Residue replacements in a minibinder against a Chryseobacterium cupin

The target is a mannose-6-phosphate isomerase-like protein of the cupin superfamily, from Chryseobacterium.

Target sequence: MLEIVNAKQLLENSLEDQMMNQKVVFLTGDDDNSFFIIELHKDQTLPGHYHKEKIEIYYILEGEAEIITAQFEDGKMMDRFVQSVKKGDTFSITPYKVHQITNTGTEVLQILAIAPKSHSAEDRYFVSLHNEE

Starting binder sequence: GKNTFDFVVTIEFPDGKTKEVTLEVNIFLDEDDEVEDVVVVLPPDGNVNFELDPPKVDDDGELEITLNVTAVDGDETVTKTVTLKIPLSDLKN

This is the structural model for those sequences.
């Protein structure tokens, strides 16, 4: 028998993370291949961070955002880019790519994320990206 | 030139428990001995996050680094702001 979950119901019944002030809700999967929903309200930011192993895949389900990326090498951030993303956009985040996402729209931002569970635990390195630069 | 050091922030929760947070601070100087970049890294800890205000150099030649560190213990969330002032003369290039 499949264990079937509904993302909307899980989001509605979830509390915001106290540290991050956003919702990150596990949907399904195992340690290596997990689906999460990330929900950011207007002006909320997923803080800049990187992972050392394996990729993440993001798919923008609703809303629009600004993403700041940089390649992290030997303590330094290289190749900084600012890009806008919107509903239907999808992209991969590779190892050592710092990423920060801010909801720049007027509606809720919802992102489907496919990542190892380690990326929200022992393989997540928060790094300073100045939001006001 | 690159200057790297660890900085420890101690966070005290209302119940008297404390948590030490270690942040790696990387300071890059250019050829003119001016600050090119400041990069702060937090190693994995599921109950800690931080933000860095834009670094600035004051009129006395000191680099000002302001860190806003947030930690969670159970239902308690504490944010502590710490400011480091580092004379540029103390940095190697």
């Amino acid at each position: 028998m499949l264990e079937i979950v509904n993302a909307k119901q899980l989001l509605e019944n979830s509390l915001e993370d106290q540290m991050m002030n956003q919702k990150v809700v596990f949907l399904t999967g195992d340690d290596d291949n997990s689906f999460f929903i990330i929900e950011l309200h207007k002006d909320q930011t997923l803080p800049g961070h990187y992972h050392k192993e394996k990729i993440e895949i993001y798919y923008i389900l609703e809303g629009e955002a600004e993403i700041i990326t940089a390649q992290f090498e030997d303590g330094k951030m290289m190749d900084r880019f600012v890009q806008s993303v919107k509903k239907g956009d999808t992209f991969s985040i590779t190892p050592y790519k710092v990423h920060q996402i801010t909801n720049t729209g007027t509606e809720v931002l919802q992102i489907l994320a496919i990542a190892p569970k380690s990326h929200s635990a022992e393989d997540r390195y928060f790094v300073s990206l100045h939001n006001e630069e | 030139g690159k200057n790297t050091f660890d900085f420890v922030v101690t966070i005290e929760f209302p119940d008297g428990k404390t948590k030490e947070v270690t942040l790696e601070v990387n300071i890059f100087l250019d050829e003119d001995d001016e600050v090119e970049d400041v990069v702060v890294v937090l190693p994995p800890d599921g109950n800690v996050n931080f933000e860095l205000d834009p670094p600035k150099v004051d009129d006395d030649g000191e680099l000002e680094i302001t860190l806003n560190v947030t930690a969670v213990d159970g239902d308690e969330t504490v944010t502590k702001t710490v400011t480091l002032k580092i004379p540029l003369s103390d940095l190697k290039n």

All structures here are computed, so read every effect on binding as a prediction, not a measurement.

The first mutant, Val41Leu, is predicted to impair binding severely. In the starting design, which serves as the parent, Val41 lies on binder strand 3 against the target's Phe72, Tyr125 and Val127. With leucine, the binder cannot be placed reliably. Both side chains are hydrophobic, so the problem is probably shape: leucine reaches farther and branches later. The parent is kept.

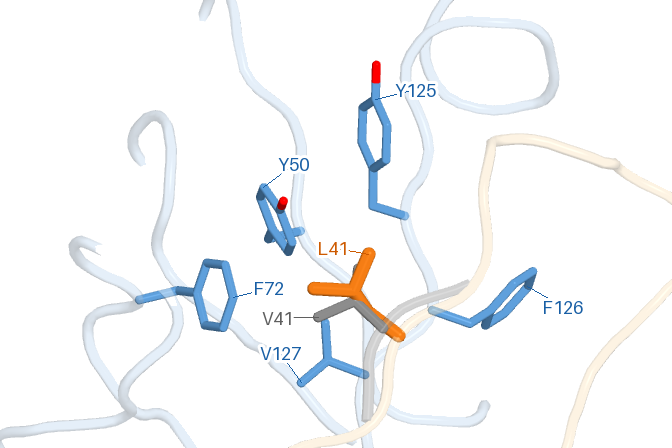
Val41Leu, with the old side chain in gray, the new one in orange, and target residues Tyr50, Phe72, Tyr125, Phe126 and Val127 in blue. Here and below, any dashes link polar atoms that lie close in one sampled model; the text goes by what most predictions agree on, which may be fewer bonds.

Asn47Ile/Asp53Thr comes out behind the parent in the prediction. These binder loop positions originally graze the target's Met19 and His130, respectively. Ile47 now rests against target Phe126, while Thr53 makes no lasting contact. The binder's Asn49 and Val72 also lose target Met19, which may outweigh the new hydrophobic contact.

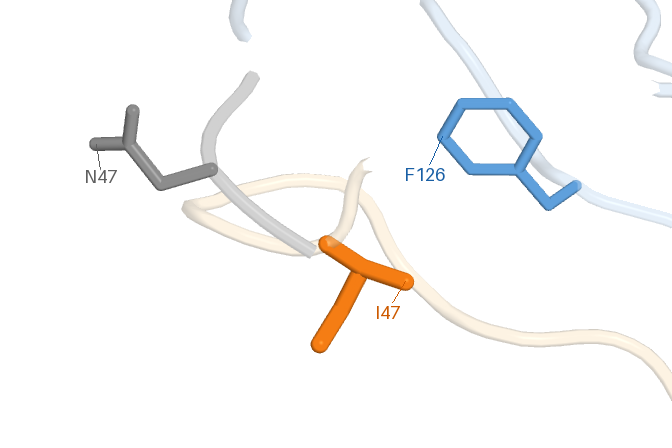
Asn47Ile near target Phe126, with the old binder laid onto the new pose.

With Asn49Phe, the modelled interface deteriorates sharply. Asn49, on binder strand 4, contacts the target's Met19 and Phe126, whereas the mutant has no dependable binding arrangement. An aromatic ring suits such neighbors chemically, but it may be too bulky for the space.

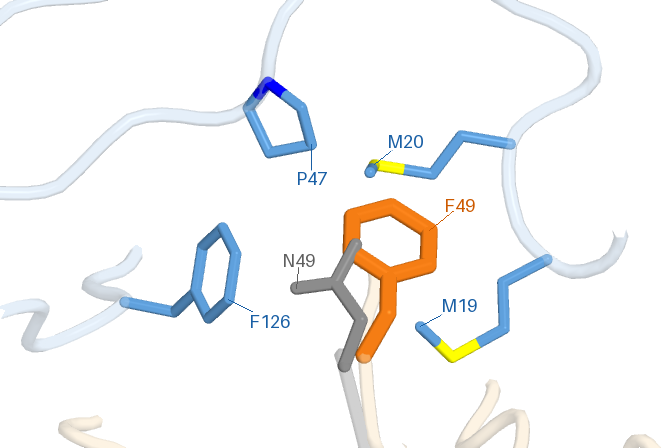
Asn49Phe among target Met19, Met20, Pro47 and Phe126.

Val41Ile/Thr77His is a poorer predicted binder than the parent. Ile41 keeps valine's target partners, Phe72, Tyr125 and Val127. On binder strand 7, His77 lies against target Gln18 and Met19, where threonine only brushed Gln18. Binder Val39 trades target Gly75 for Phe72, and binder Asn49 gains target Met20. These contacts do not explain the setback, but they show that touching more of the target need not help.

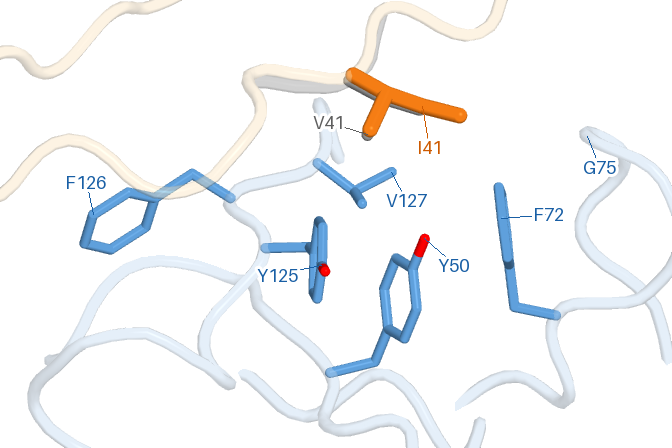
Val41Ile with nearby target residues, including Phe72, Tyr125 and Val127.

Asn49Asp is expected to hurt binding badly. The parent's neutral amide sits against target Met19 and Phe126, and with a carboxylate there the complex cannot be modelled with confidence. Because the size hardly changes, a likely cause is the cost of stripping water from a charge beside nonpolar side chains.

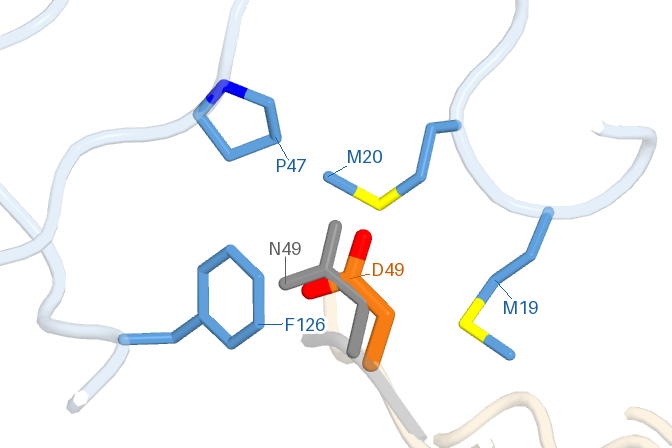
Asn49Asp beside target Met19, Met20, Pro47 and Phe126.

Asn47Tyr is predicted to impair binding. Asparagine in this binder loop skims target Met19, and the much larger tyrosine still only skims Met19 and Phe126. Meanwhile, binder Val39 loses target Gly75 and binder Val41 loses target Tyr125. The ring seems to offer little in return for disturbing strand 3.

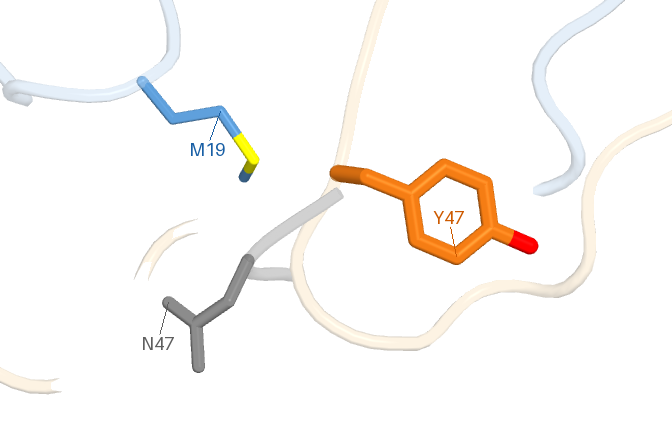
Asn47Tyr near target Met19, with the old binder superimposed on the new pose.

Phe28Tyr/Val48Leu falls far behind in the prediction. In the parent, Phe28 on strand 2 lies over target Gly75 and Lys76, while Val48 on strand 4 has only marginal contact with target Met19 and Phe126. The mutant's placement is uncertain. The added hydroxyl, the longer aliphatic side chain or both could be responsible.

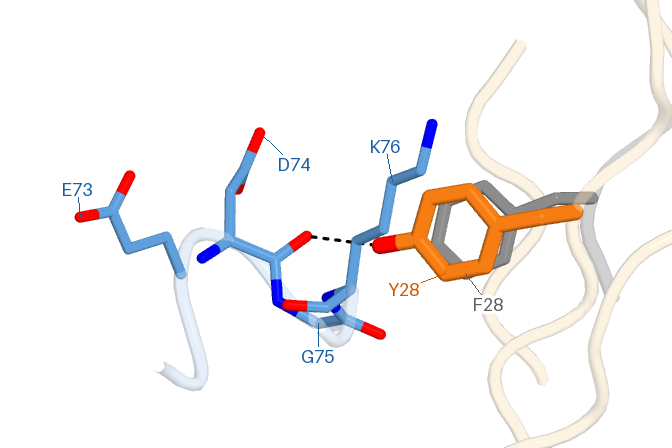
Phe28Tyr alongside target Glu73, Asp74, Gly75 and Lys76.

For Phe28Val/Asn49Asp, the modelled interface deteriorates. The smaller Val28 keeps target Lys76 but loses Gly75, and Asp49 keeps target Met19 but loses Phe126. Binder Lys2 gives up its hydrogen bond to the backbone of target Asp74, and binder Val39 shifts from target Gly75 to Phe72. The contacts leave unexplained why this pair fares less badly than Asn49Asp alone.

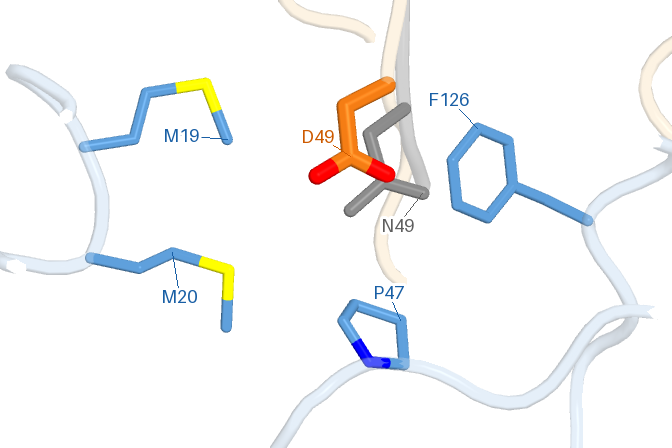
The Asn49Asp replacement of the double mutant, with target Met19, Met20, Pro47 and Phe126.

Asn49Leu/Asp53Tyr gives a poorer predicted binder. Leu49 retains target Met19 and Phe126 and also reaches Pro47, while Tyr53 loses aspartate's faint contact with target His130. Binder Val39 and Val41 let go of target Gly75 and Tyr125, respectively. Those losses may account for the outcome, but neither replacement can be blamed separately.

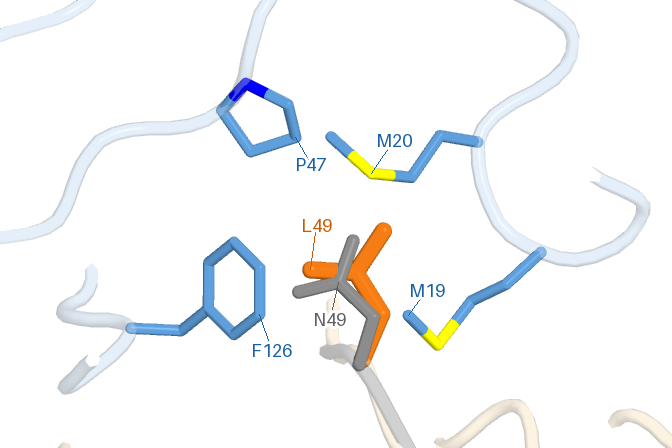
Asn49Leu amid target Met19, Met20, Pro47 and Phe126.

Pro54Asn leaves predicted binding about the same. Proline in this binder loop grazes target His130 and Glu132, and asparagine grazes His130 and Glu133. A hydrogen bond appears between binder Asp37 and target His130 without evident benefit, perhaps because water competes for polar groups at the rim of an interface. The replacement is not kept.

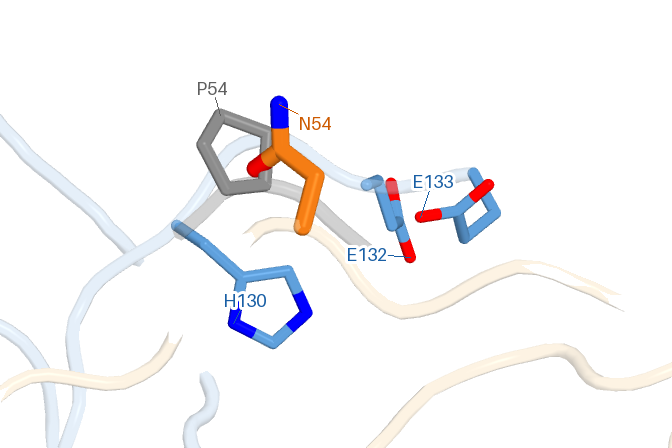
Pro54Asn near target His130, Glu132 and Glu133.

Lys2Arg comes out about level with the parent in the prediction. On binder strand 1, lysine forms a salt bridge with target Asp74 and a hydrogen bond to its backbone. Arginine preserves both and adds some packing against the same residue, so either positive side chain appears to serve. The starting design remains the parent.

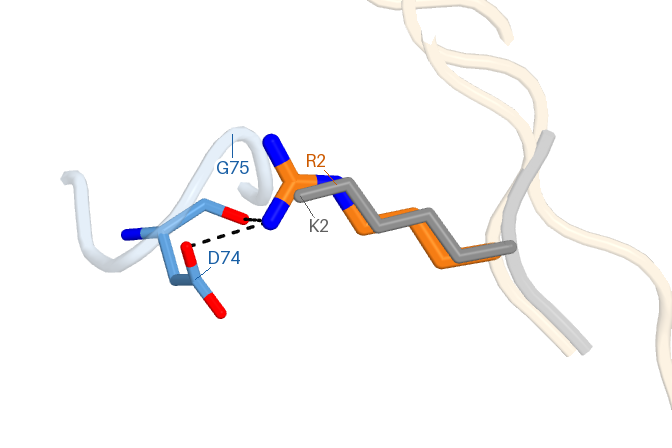
Lys2Arg beside target Asp74 and Gly75.

Val39Asn/Leu42Phe is expected to hurt binding. The binder settles into a different pose. Its position 39, on strand 3, leaves target Gly75 and Met77 for Val127. In the following loop, Leu42 originally contacts target Phe126 and shares a backbone hydrogen bond with it, whereas Phe42 meets target Pro47 and Ser128 instead. Side-chain replacements can thus cost a bond made entirely by the backbone.

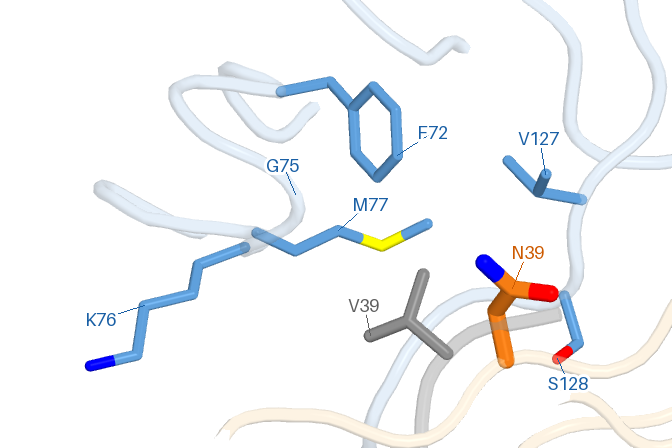
Val39Asn with surrounding target residues, including Gly75, Met77 and Val127.

The modelled interface deteriorates with Pro44Arg/Val48Ala. Binder Pro44 sits in a loop against target Glu122 and Tyr125, while arginine contacts target Ala121 and makes a backbone hydrogen bond with Arg124. Binder position 48 stays peripheral. Target Tyr125 gains binder Pro43 but loses Val41. Proline's rigid ring may help seat this loop, although the alanine could also matter.

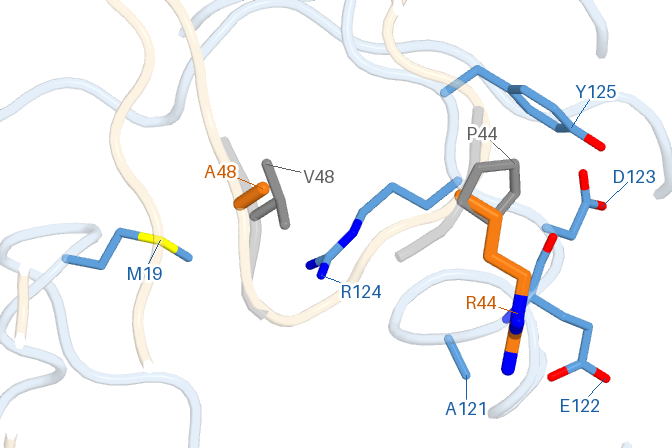
Pro44Arg/Val48Ala with target Met19 and the stretch from Ala121 to Tyr125.

Val39His/Phe50Tyr is a much poorer predicted binder. The parent's Val39 meets target Gly75 and Met77, and its Phe50, on strand 4, lies along target Phe126, Val127 and Ser128. No trustworthy complex emerges for the mutant. Both replacements add bulk and polarity to largely nonpolar contacts, which may have little room for either.

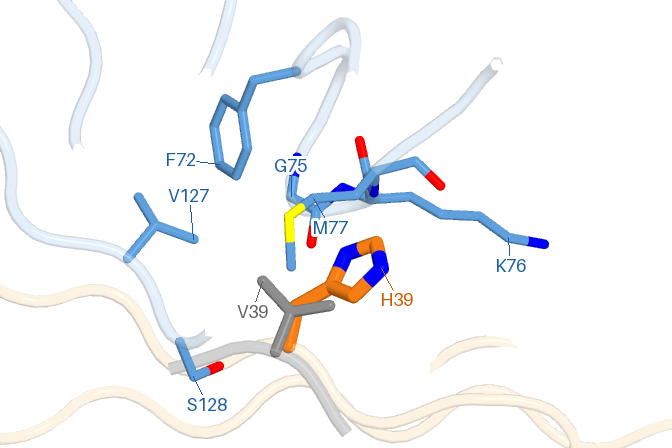
Val39His laid onto the parent's pose, near target residues including Phe72, Gly75 and Met77.

Val38Ser is predicted to impair binding greatly. Val38 has only glancing contact with target Ser128 and His130, yet the serine mutant cannot be positioned reliably. Direct contacts do not explain so large an effect. Valine favors β-strands and may support binder strand 3, where Val40 makes backbone hydrogen bonds to target Ser128.

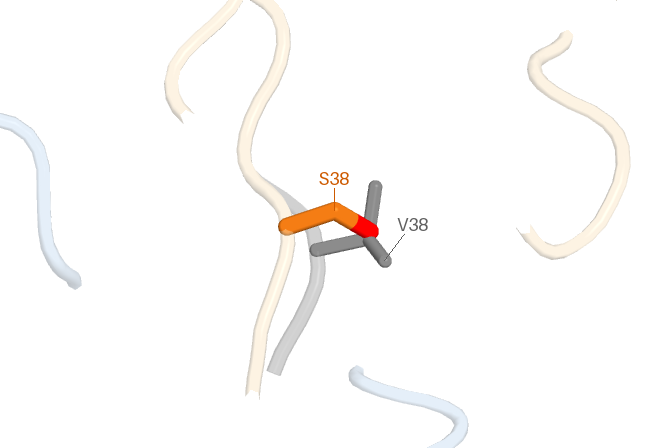
Val38Ser, with no target residue close enough to be drawn.

Val39Ile/Pro44Ala comes out far behind in the prediction. The parent sets Val39 against target Gly75 and Met77, and Pro44 against target Glu122 and Tyr125, but the mutant finds no convincing fit. An extra methyl group may crowd the first site, or losing the proline ring may loosen the second. The parent is still the starting design.

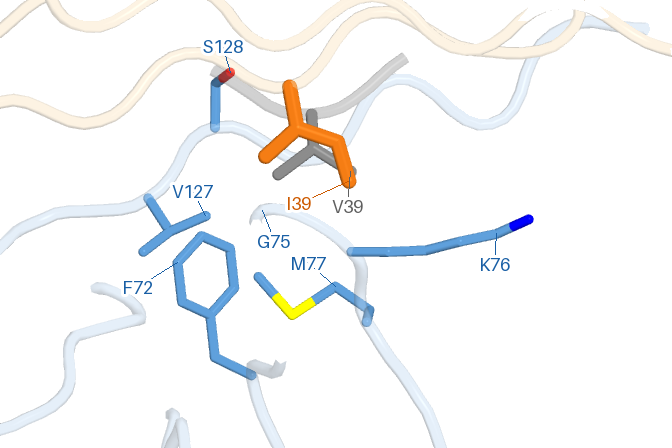
Val39Ile among target residues including Phe72, Gly75, Met77 and Val127.

With Gly46Lys/Thr77Ile, the modelled interface improves. Binder loop residue Gly46 brushes target Met19 and Arg124, and lysine brushes only Met19. Ile77 turns threonine's slight touch on target Gln18 into real packing, and binder Asn49 gains target Met20. Isoleucine's larger nonpolar surface may help, as might a less flexible loop without glycine, but their effects cannot be separated. Both replacements are carried forward in the new parent.

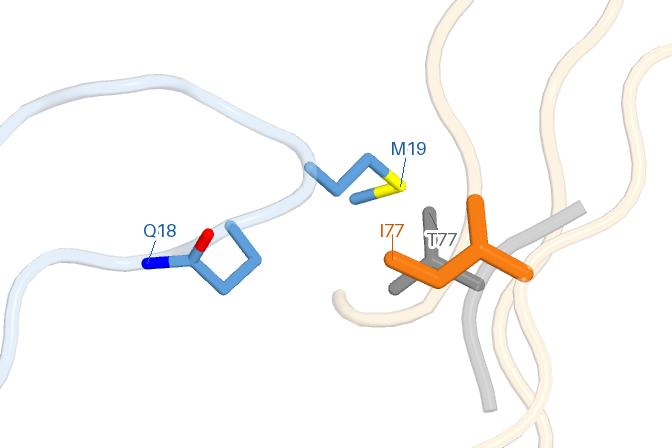
Thr77Ile beside target Gln18 and Met19.

On this new parent, Val41Leu is expected to hurt binding severely. Leucine keeps target Phe72 and reaches Tyr50, but loses valine's contacts with Tyr125 and Val127. Together with the earlier mutants at this position, that suggests a site closely matched to valine's compact shape. Valine stays.

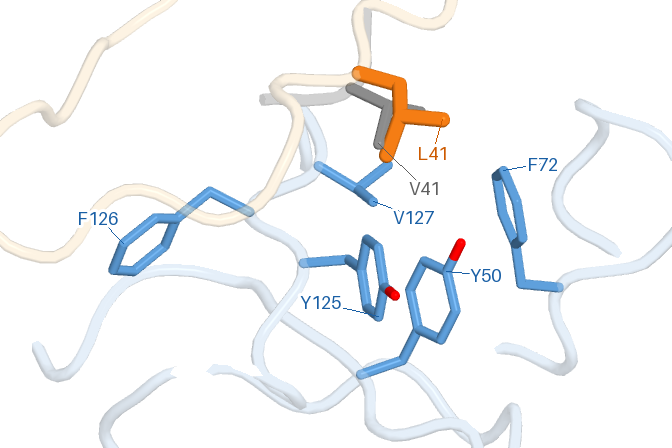
Val41Leu with target Tyr50, Phe72, Tyr125, Phe126 and Val127.

Asn49Ile is a far better predicted binder than the parent and is kept. Asparagine in this parent contacts target Met19 and Met20. Isoleucine holds both and adds Phe126, although binder Thr70 loses target Met19. A compact, β-branched hydrophobic side chain plausibly fills this patch without aspartate's charge or phenylalanine's bulk. Leucine's poorer showing could reflect its shape, but it came with another replacement and on a different parent.

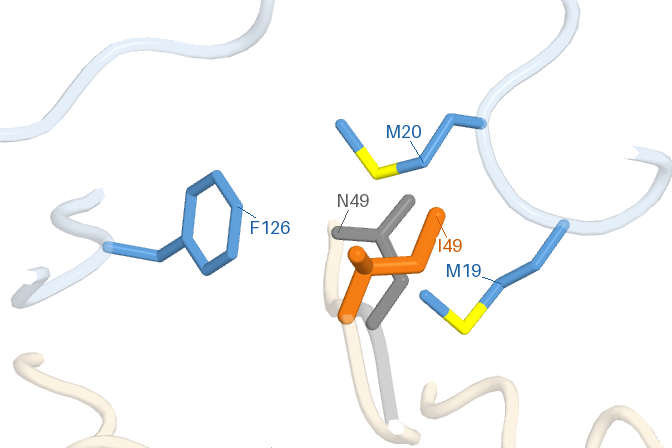
Asn49Ile against target Met19, Met20 and Phe126.

The best design overall is Gly46Lys/Asn49Ile/Thr77Ile, which comes out far ahead of the starting design in the prediction and has a confidently modelled interface.

Final binder sequence: GKNTFDFVVTIEFPDGKTKEVTLEVNIFLDEDDEVEDVVVVLPPDKNVIFELDPPKVDDDGELEITLNVTAVDGDEIVTKTVTLKIPLSDLKN

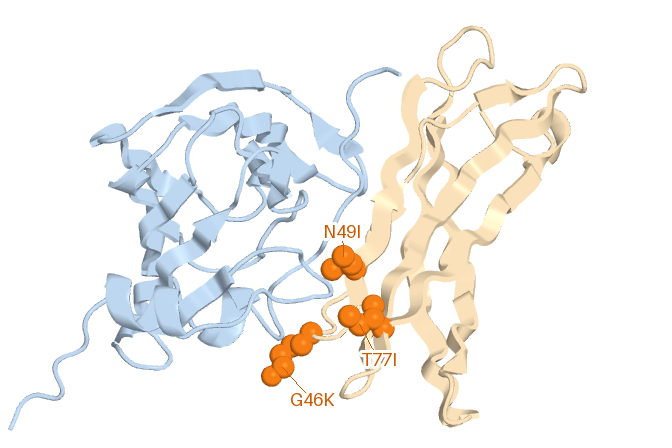
The final complex, with the target in pale blue, the binder in pale orange, and side chains that differ from the start as orange spheres.

The predictions favor a binder that follows the target's Tyr125 to Ser128 segment, with backbone hydrogen bonds from binder Val40 and Leu42 and nonpolar packing from binder Val41 and Phe50. At binder position 41, valine is preferred and leucine is strongly disfavored. The clearest gain comes from isoleucine at binder position 49, facing target Met19, Met20 and Phe126. The binder's Lys46 and Ile77, which in the final model contact target Ala121 and Gln18, respectively, are favored as a pair.

Along the target's Asp74 to Met77 stretch, the favored binder keeps a positive side chain at position 2, hydrophobic Phe28 and Val39, and a salt bridge from its Glu36 to target Lys76. It also keeps its Pro44, though the evidence for binder positions 28, 39, 42, 44 and 50 comes only from double mutants. Within the binder, the predictions argue against negative charge or a phenyl ring at 49, serine at 38 and tyrosine at 47, and more generally against new contacts that come at the expense of the existing fit along strand 3.